Reshaping a nanobody against an ArsR family transcriptional regulator

Our starting design is a nanobody that sets all three of its binding loops, CDR1 to CDR3, against the helices and strands of an ArsR family transcriptional regulator from Pseudomonadota.

Target sequence: MNTTLTQTQAIDAAIASLDGAFFKALCEPPRVAVLKRVMQLGRADITEIAAELPQERSVVSRHLQVLLEAGIVRASKIGRQVFYEVDGPAIIQRLEAILHHTRMCCRG

Starting nanobody: QVQLQESGGGLVQPGGSLRLSCAASGFNFGRYIMSWVRQAPEKGLEWVSTINADGNDTYYKDSVKGRFTVSRDNAKNTLYLQMNSLKPEDAAQYYCARQGAGGYYDDESDYDLRGQGTQVTVSS

Modelled complex:
């Protein structure tokens, strides 16, 4: 959209871009520990991810689902196994949207 | 509200074709591995097909391979199953299912969301 947004429209867009699912996914230390394991391993199944975590596998699974829904990780089925990895492009896209809309509503 | 809703079932003759659809809402559909499963009377739930989140990789039960094609349209939040050369043994209630996170062995079981199903009947 090349037309200028009203200040109210820009504020509404900026608030919408701060959708809580993304930030909520990153606010819990046990879930960040799961994310760190995924980052360390690159691409891994749940057995590899959970192997060095104190949480039970079912808890790790629930954290992975929150990260998946939020667009922070992605899953692939290869053969009979499911693998997880960080979804860097999706994270970057979210952050760029936040930055863009913040600049539109809130010029210094 | 998180929801899956199947449609497209019906009555067909042996050798006929049907295309099933599954509409997803309330969750980020394009991030999930999705499956089709089916249940015939007095039988347990049987895995039919699985498709990766991006649609690039598909997997089939041996008895349907070559006859069924799973696909998805992530822009429309819809999963499809094209069923060709239908046999009486394919008659069942068909469900689309969302893969739960964390399964490394997922071809038969740990779905965390399933629709109400659509009936496929094959008359002789």
């Amino acid at each position: 959209m090349n037309t200028t947004l009203t200040q109210t429209q820009a504020i509404d867009a900026a608030i919408a871009s701060l959708d809580g699912a993304f930030f909520k996914a990153l606010c819990e230390p046990p879930r960040v520990a799961v994310l760190k394991r995924v980052m360390q391993l690159g691409r891994a199944d749940i057995t590899e991810i959970a192997a060095e975590l104190p949480q039970e596998r079912s808890v790790v699974s629930r954290h992975l689902q929150v990260l998946l829904e939020a667009g922070i990780v992605r899953a692939s089925k290869i053969g009979r196994q499911v693998f997880y990895e960080v979804d860097g492009p999706a994270i970057i896209q979210r952050l760029e949207a936040i930055l863009h809309h913040t600049r539109m509503c809130c010029r210094g | 509200q998180v929801q899956l809703q199947e449609s497209g079932g019906g009555l067909v003759q042996p050798g006929g074709s049907l295309r099933l659809s599954c509409a997803a809402s309330g969750f980020n559909f394009g991030r999930y591995i999705m499956s089709w499963v089916r249940q015939a009377p007095e039988k347990g739930l049987e895995w039919v097909s699985t498709i990766n989140a991006d649609g690039n990789d598909t997997y089939y039960k041996d008895s349907v391979k070559g006859r069924f094609t799973v696909s998805r349209d992530n822009a429309k939040n819809t999963l499809y199953l094209q069923m060709n050369s239908l046999k009486p043994e394919d008659a069942a209630q068909y469900y689309c299912a969302r893969q739960g996170a964390g399964g490394y062995y997922d071809d038969e079981s740990d779905y965390d969301l399933r629709g109400q199903g659509t009936q496929v009947t094959v008359s002789s």

Structures and outcomes here are all computed, with each verdict coming from a prediction model's interface score rather than an experiment. Numbering runs sequentially along each chain, without an antibody scheme.

In CDR1, Arg31 and Tyr32 gather around target Leu68, while Ile33 lies along the target strand from Ala75 to Lys77. CDR2 also meets that lysine, and CDR3 spreads from the target helix bearing Ser61 and Gln65 to the loop bearing Arg80.

Q: What does p.Tyr32Ser do in CDR1?

A: The candidate ranks far worse than the start. Tyr32 rests against target Leu68 and hydrogen-bonds to Glu69. Serine is probably too short for either job, and the model can no longer place the nanobody reliably.

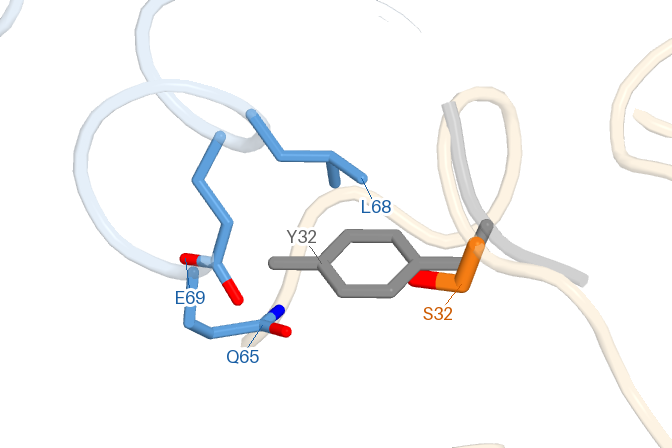
The p.Tyr32Ser site, with the old side chain gray, the new one orange and target Gln65, Leu68 and Glu69 blue. In every panel, a dashed line is a polar contact in that particular model; a bond that most other predictions lack is treated as absent in the text.

Q: How about p.Asp57Phe in CDR2?

A: It is far inferior by the score. Asp57 has no consistent target contact, yet phenylalanine leaves the docking uncertain. The contacts do not explain why.

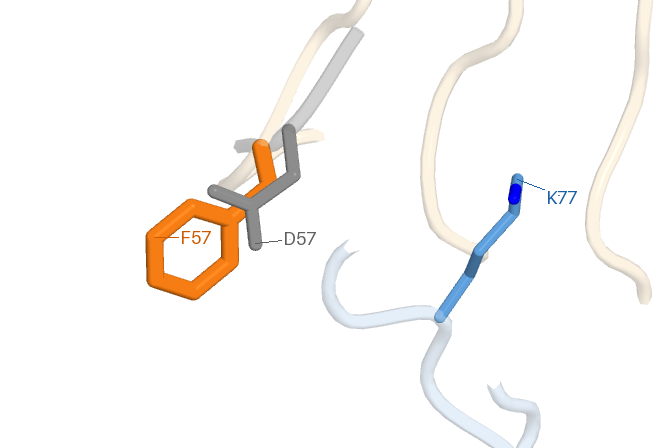
The p.Asp57Phe site with target Lys77.

Q: What follows from p.Gly102Leu in CDR3?

A: The modelled interface improves, making this the best design so far. The residue's backbone hydrogen bond moves from target Tyr84 to Arg57. Leucine is less flexible than glycine and may settle the loop in a more favorable position.

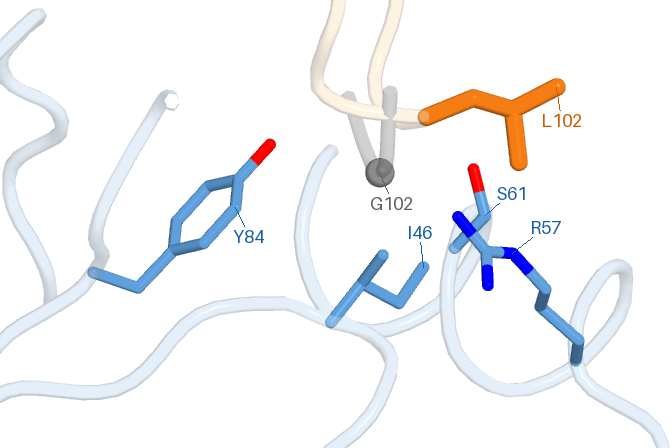
The p.Gly102Leu site with target Ile46, Arg57, Ser61 and Tyr84.

Q: With Leu102 kept, how does p.Gly103Asp fare next door?

A: It ranks worse and is dropped. Gly103 shares a backbone-to-backbone hydrogen bond with target Val82, whereas aspartate only leans on that residue. Binder Ala101 also loses its backbone bond to target Tyr84, suggesting that aspartate disturbs the loop in this setting.

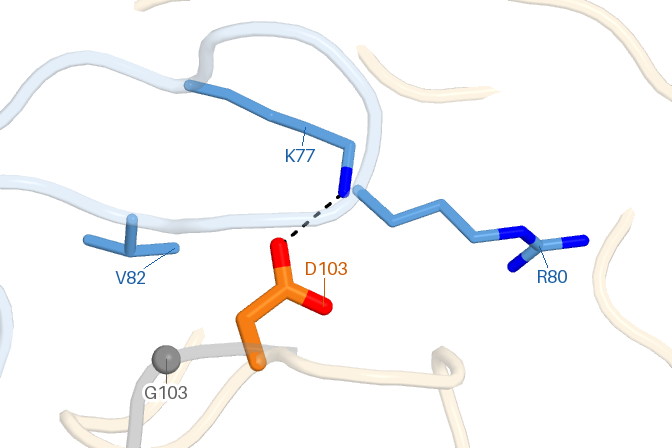
The p.Gly103Asp site with target Lys77, Arg80 and Val82.

Q: And p.Gly100Leu, in the same loop?

A: It is predicted to diminish binding sharply, and no dependable pose emerges. Gly100 only grazes target Tyr84, so its value may lie in its small size or the backbone shapes it allows.

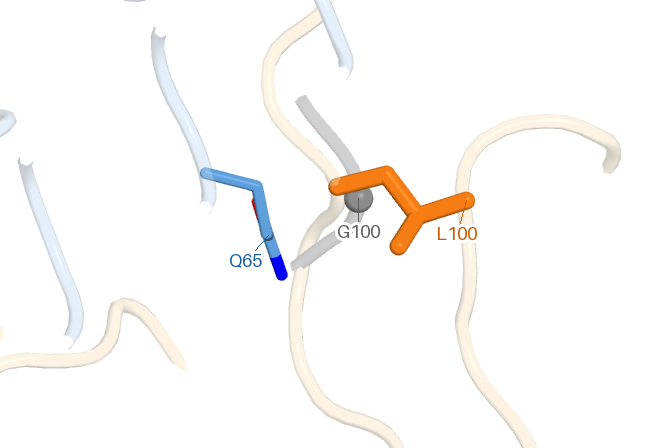
The p.Gly100Leu site with target Gln65.

Q: What do we expect from p.Asn56Gly + p.Gly103Asp + p.Tyr104Asp + p.Ser109Pro, spanning CDR2 and CDR3?

A: This candidate is superior by the score, and all four substitutions are carried forward. Asp103 now lies against target Gln81 and Val82 and hydrogen-bonds to the Val82 backbone, as glycine did. Binder position 104 trades contact with target Gln81 for a light touch on Arg80, while binder positions 56 and 109 have no lasting contact before or after.

Binder Ala101 again loses its bond to target Tyr84, so that bond seems dispensable. Asp103 may fit differently among new neighbors, but no single substitution can take the credit.

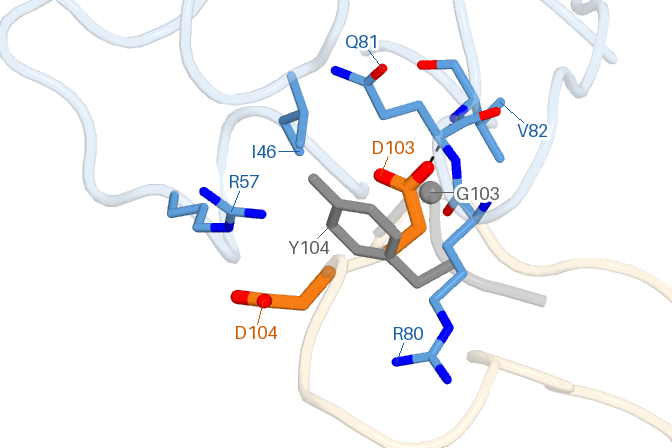
The p.Gly103Asp + p.Tyr104Asp sites with target Ile46, Arg57, Arg80, Gln81 and Val82.

Q: What about p.Asn28Lys + p.Tyr105Gln + p.Asp107Glu + p.Asp112Thr, across CDR1 and CDR3?

A: The modelled interface deteriorates greatly, leaving the placement unresolved. In the best design so far, Asn28 hydrogen-bonds with target Glu69 and Asp112 with target Gln65, while Tyr105 and Asp107 skim target Arg80. Disturbing those bonds could matter, but the four effects cannot be separated.

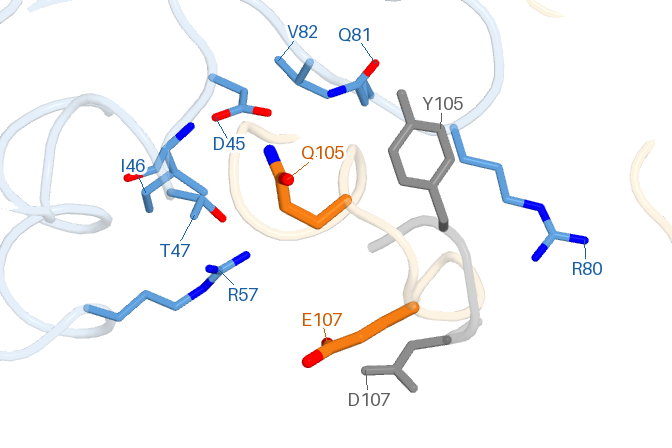
The p.Tyr105Gln + p.Asp107Glu sites, overlaid on the earlier pose, with target residues including Arg57, Arg80 and Gln81.

Q: Does p.Asn52Gln in CDR2 make a difference?

A: It is predicted to boost binding, and we keep it. Both amides sit against target Ser76 and hydrogen-bond to the Lys77 backbone, while binder Asp103 stops resting on target Val82. The extra methylene may ease the reach, though the contacts show no clear gain.

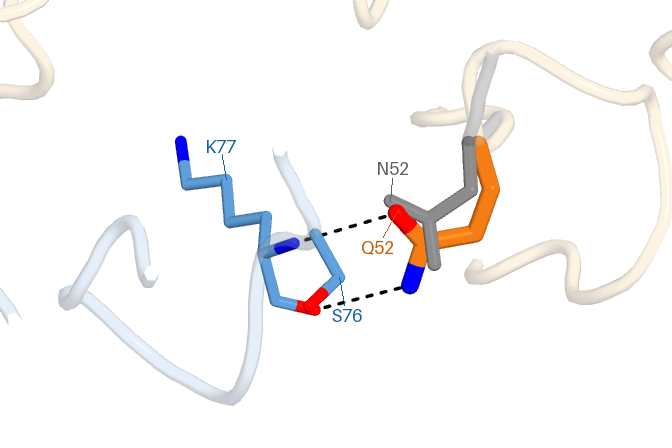
The p.Asn52Gln site with target Ser76 and Lys77.

Q: Staying in CDR2, what comes of p.Tyr59Glu?

A: It ranks about the same and is not adopted. A faint contact with target Lys77 gives way to an equally faint one with Gly79, so this position appears peripheral by now.

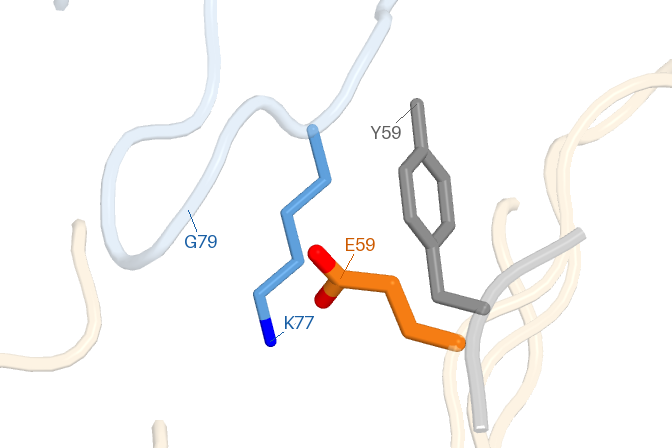
The p.Tyr59Glu site with target Lys77 and Gly79.

Q: Back in CDR3, how does p.Ala101Ile compare?

A: The candidate is expected to be a weaker binder. Alanine nestles against target Ser61. Isoleucine also reaches Leu64, Gln65 and Tyr84 and bonds to Tyr84 through its backbone. More contact need not mean a better fit, and the branched bulk may strain the loop.

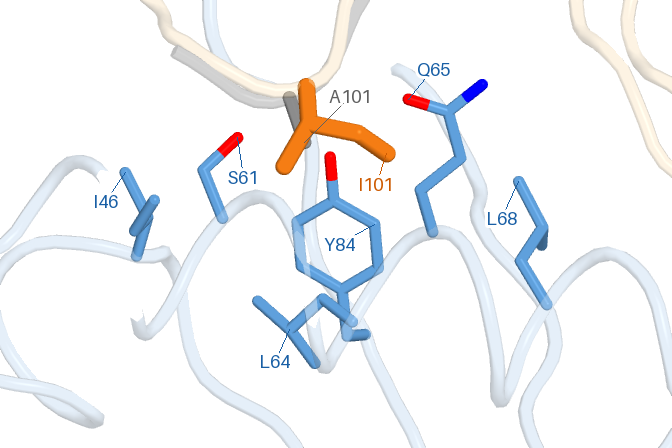
The p.Ala101Ile site with target residues including Ser61, Leu64, Gln65 and Tyr84.

Q: What if the side chain is polar, as in p.Ala101Gln?

A: It is inferior by the score. Glutamine hydrogen-bonds to target Ser61 and Gln65 and presses on Tyr84. Since polar and nonpolar replacements both trail alanine, size looks like the problem.

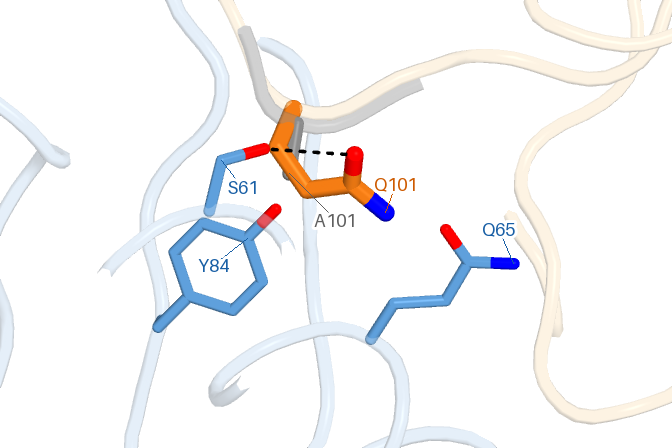
The p.Ala101Gln site with target Ser61, Gln65 and Tyr84.

Q: And if it is charged, as in p.Ala101Arg?

A: It ranks far worse. Arginine loses target Ser61 and finds no stable partner, although binder Leu102 now meets target Val82. The long, charged side chain probably forces a rearrangement. Alanine stays.

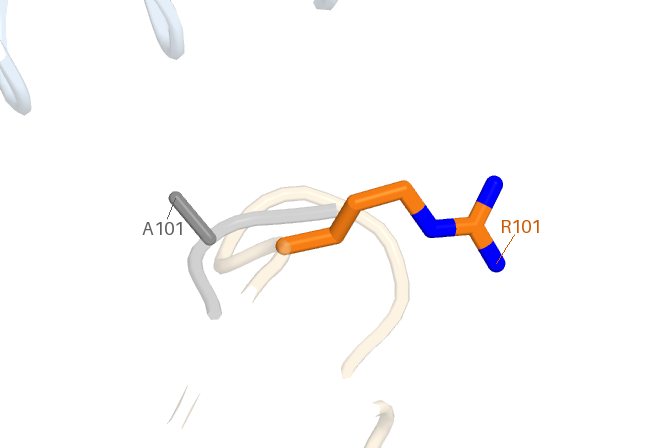
The p.Ala101Arg site, with the old binder overlaid on the new pose and no target residue near enough to draw.

Q: Turning to CDR1, what does p.Phe27Gly do?

A: The modelled interface deteriorates. Either residue only brushes target Glu69, so direct contact offers no explanation. The ring may instead support the shape of its own loop.

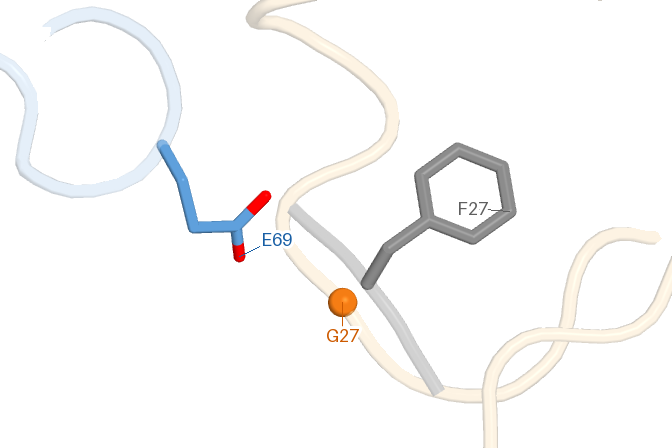
The p.Phe27Gly site with target Glu69.

Q: Where does p.Phe27Arg + p.Arg31Gln + p.Pro109Gln + p.Asp112Leu, in CDR1 and CDR3, leave us?

A: We get what is expected to be a much weaker binder, with no trustworthy placement. Arg31 normally forms a salt bridge with target Asp87, which neutral glutamine cannot, and leucine cannot reproduce the Asp112 hydrogen bond to target Gln65. Both are plausible causes, but neither is isolated here.

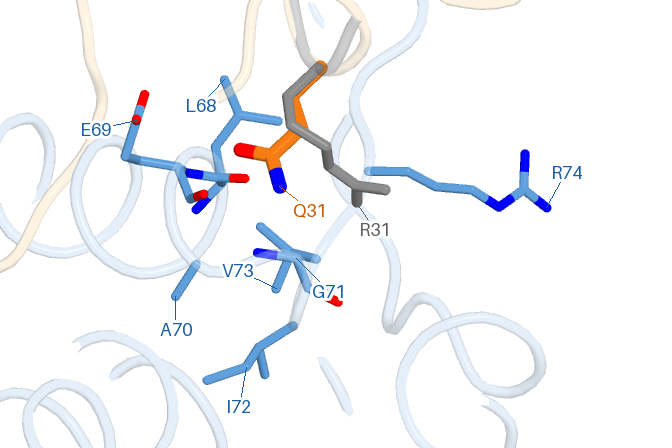
The p.Arg31Gln site, overlaid on the earlier pose, with target residues Leu68 through Arg74.

Q: How does CDR1 respond to p.Ile33Val?

A: The score is essentially unchanged, and isoleucine remains. Valine gives up target Ala75 but still covers Ser76 and Lys77, which seems to be enough.

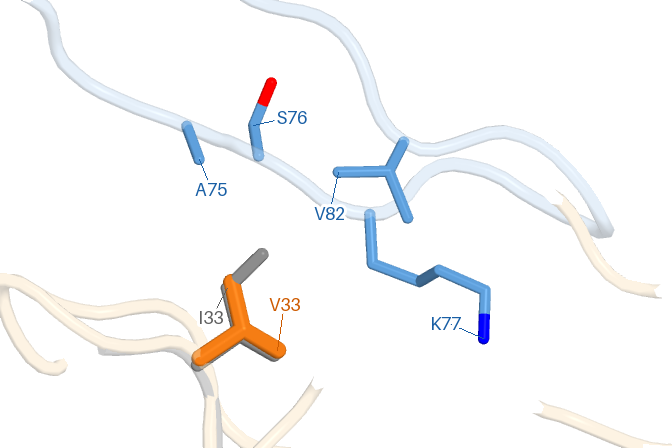
The p.Ile33Val site with target Ala75, Ser76, Lys77 and Val82.

Q: What happens with p.Arg31Ser alone?

A: It is predicted to diminish binding greatly, and the pose becomes uncertain. Besides pairing with target Asp87, Arg31 hydrogen-bonds to the backbones of target Leu68 and Val73 and lies against Leu68 and Gly71. Serine presumably lacks the reach and charge to hold that network.

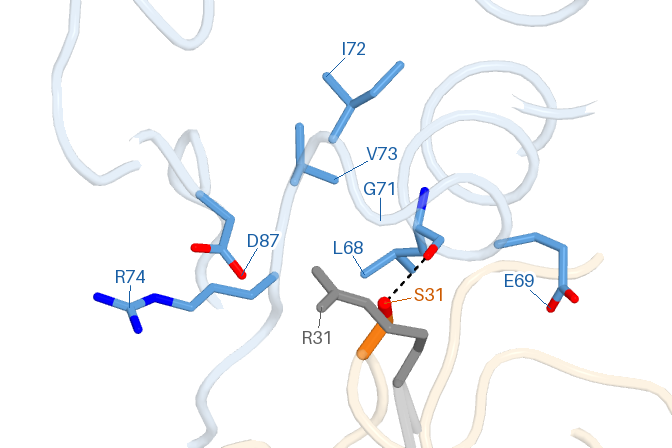
The p.Arg31Ser site with target residues including Leu68, Gly71, Val73 and Asp87.

Q: What is the effect of p.Gln99Asn in CDR3?

A: The candidate is far inferior by the score. Gln99 hydrogen-bonds to target Lys77 and fits against both Lys77 and Val82, whereas asparagine only grazes Gln65 and Lys77. The same amide, one methylene shorter, apparently cannot span the gap.

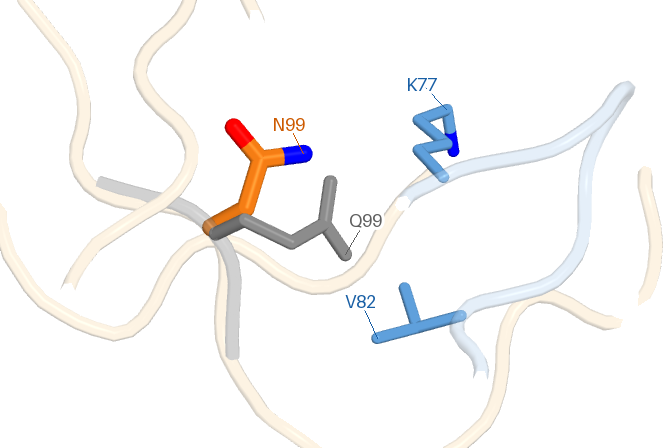
The p.Gln99Asn site with target Lys77 and Val82.

Q: And what of p.Asp103Asn, also in CDR3?

A: It ranks better and is kept. In the best design so far, Asp103 forms a salt bridge with target Arg57. Asparagine instead hydrogen-bonds to target Asp45 and the Val82 backbone and rests against Asp45 and Gln81, while binder Leu102 settles onto target Arg57. A neutral amide can donate hydrogen bonds, which probably suits a spot beside an acidic residue.

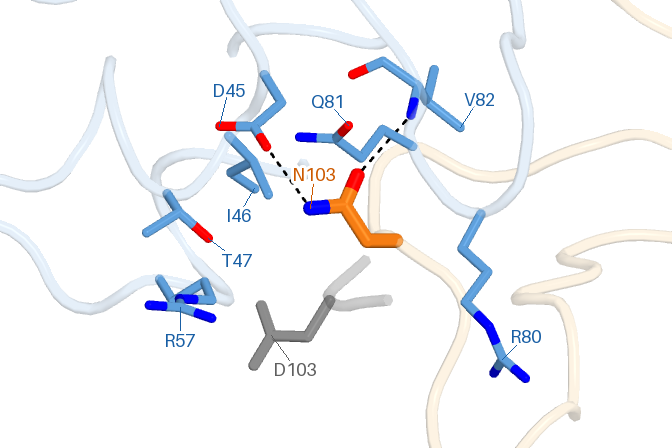
The p.Asp103Asn site with target residues including Asp45, Arg57, Gln81 and Val82.

The best design overall carries p.Asn52Gln + p.Asn56Gly + p.Gly102Leu + p.Gly103Asn + p.Tyr104Asp + p.Ser109Pro. It ranks far better than the start, and its interface is predicted with confidence.

Final nanobody: QVQLQESGGGLVQPGGSLRLSCAASGFNFGRYIMSWVRQAPEKGLEWVSTIQADGGDTYYKDSVKGRFTVSRDNAKNTLYLQMNSLKPEDAAQYYCARQGALNDYDDEPDYDLRGQGTQVTVSS

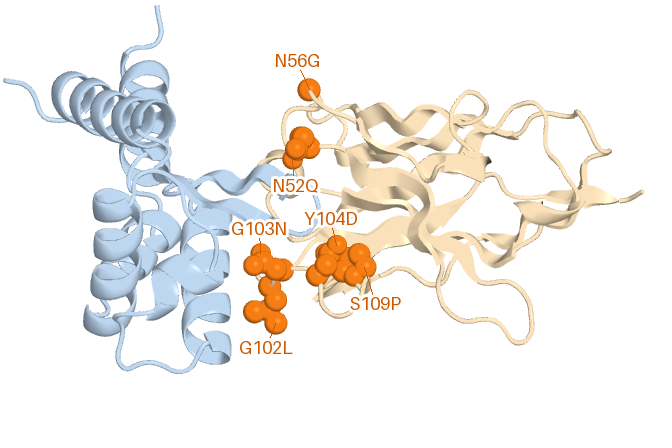
The final complex, with the target pale blue, the binder pale orange and the side chains that differ from the start as orange spheres.

So what does this target want? In CDR1, the predictions favor arginine at 31 to join target Asp87 and the nearby backbone, tyrosine at 32 for target Leu68 and Glu69, and isoleucine or valine at 33 along the strand. They favor glutamine over asparagine at binder positions 52 and 99, both engaging target Lys77.

Further along CDR3, they favor a small alanine at 101 against target Ser61, leucine at 102 against target Ile46 and Arg57, and a neutral amide at 103 beside target Asp45. In the final model, binder Asp104 and Asp107 pair with target Lys77 and Arg80, and binder Asp112 bonds to target Gln65, though none of these three is tested alone.

The predictions argue against shortening binder residues 31, 32 or 99, adding bulk at 100 or 101, stripping the ring from 27, or placing phenylalanine at 57. Here they reward side chains of suitable length and chemistry more than sheer extent of contact.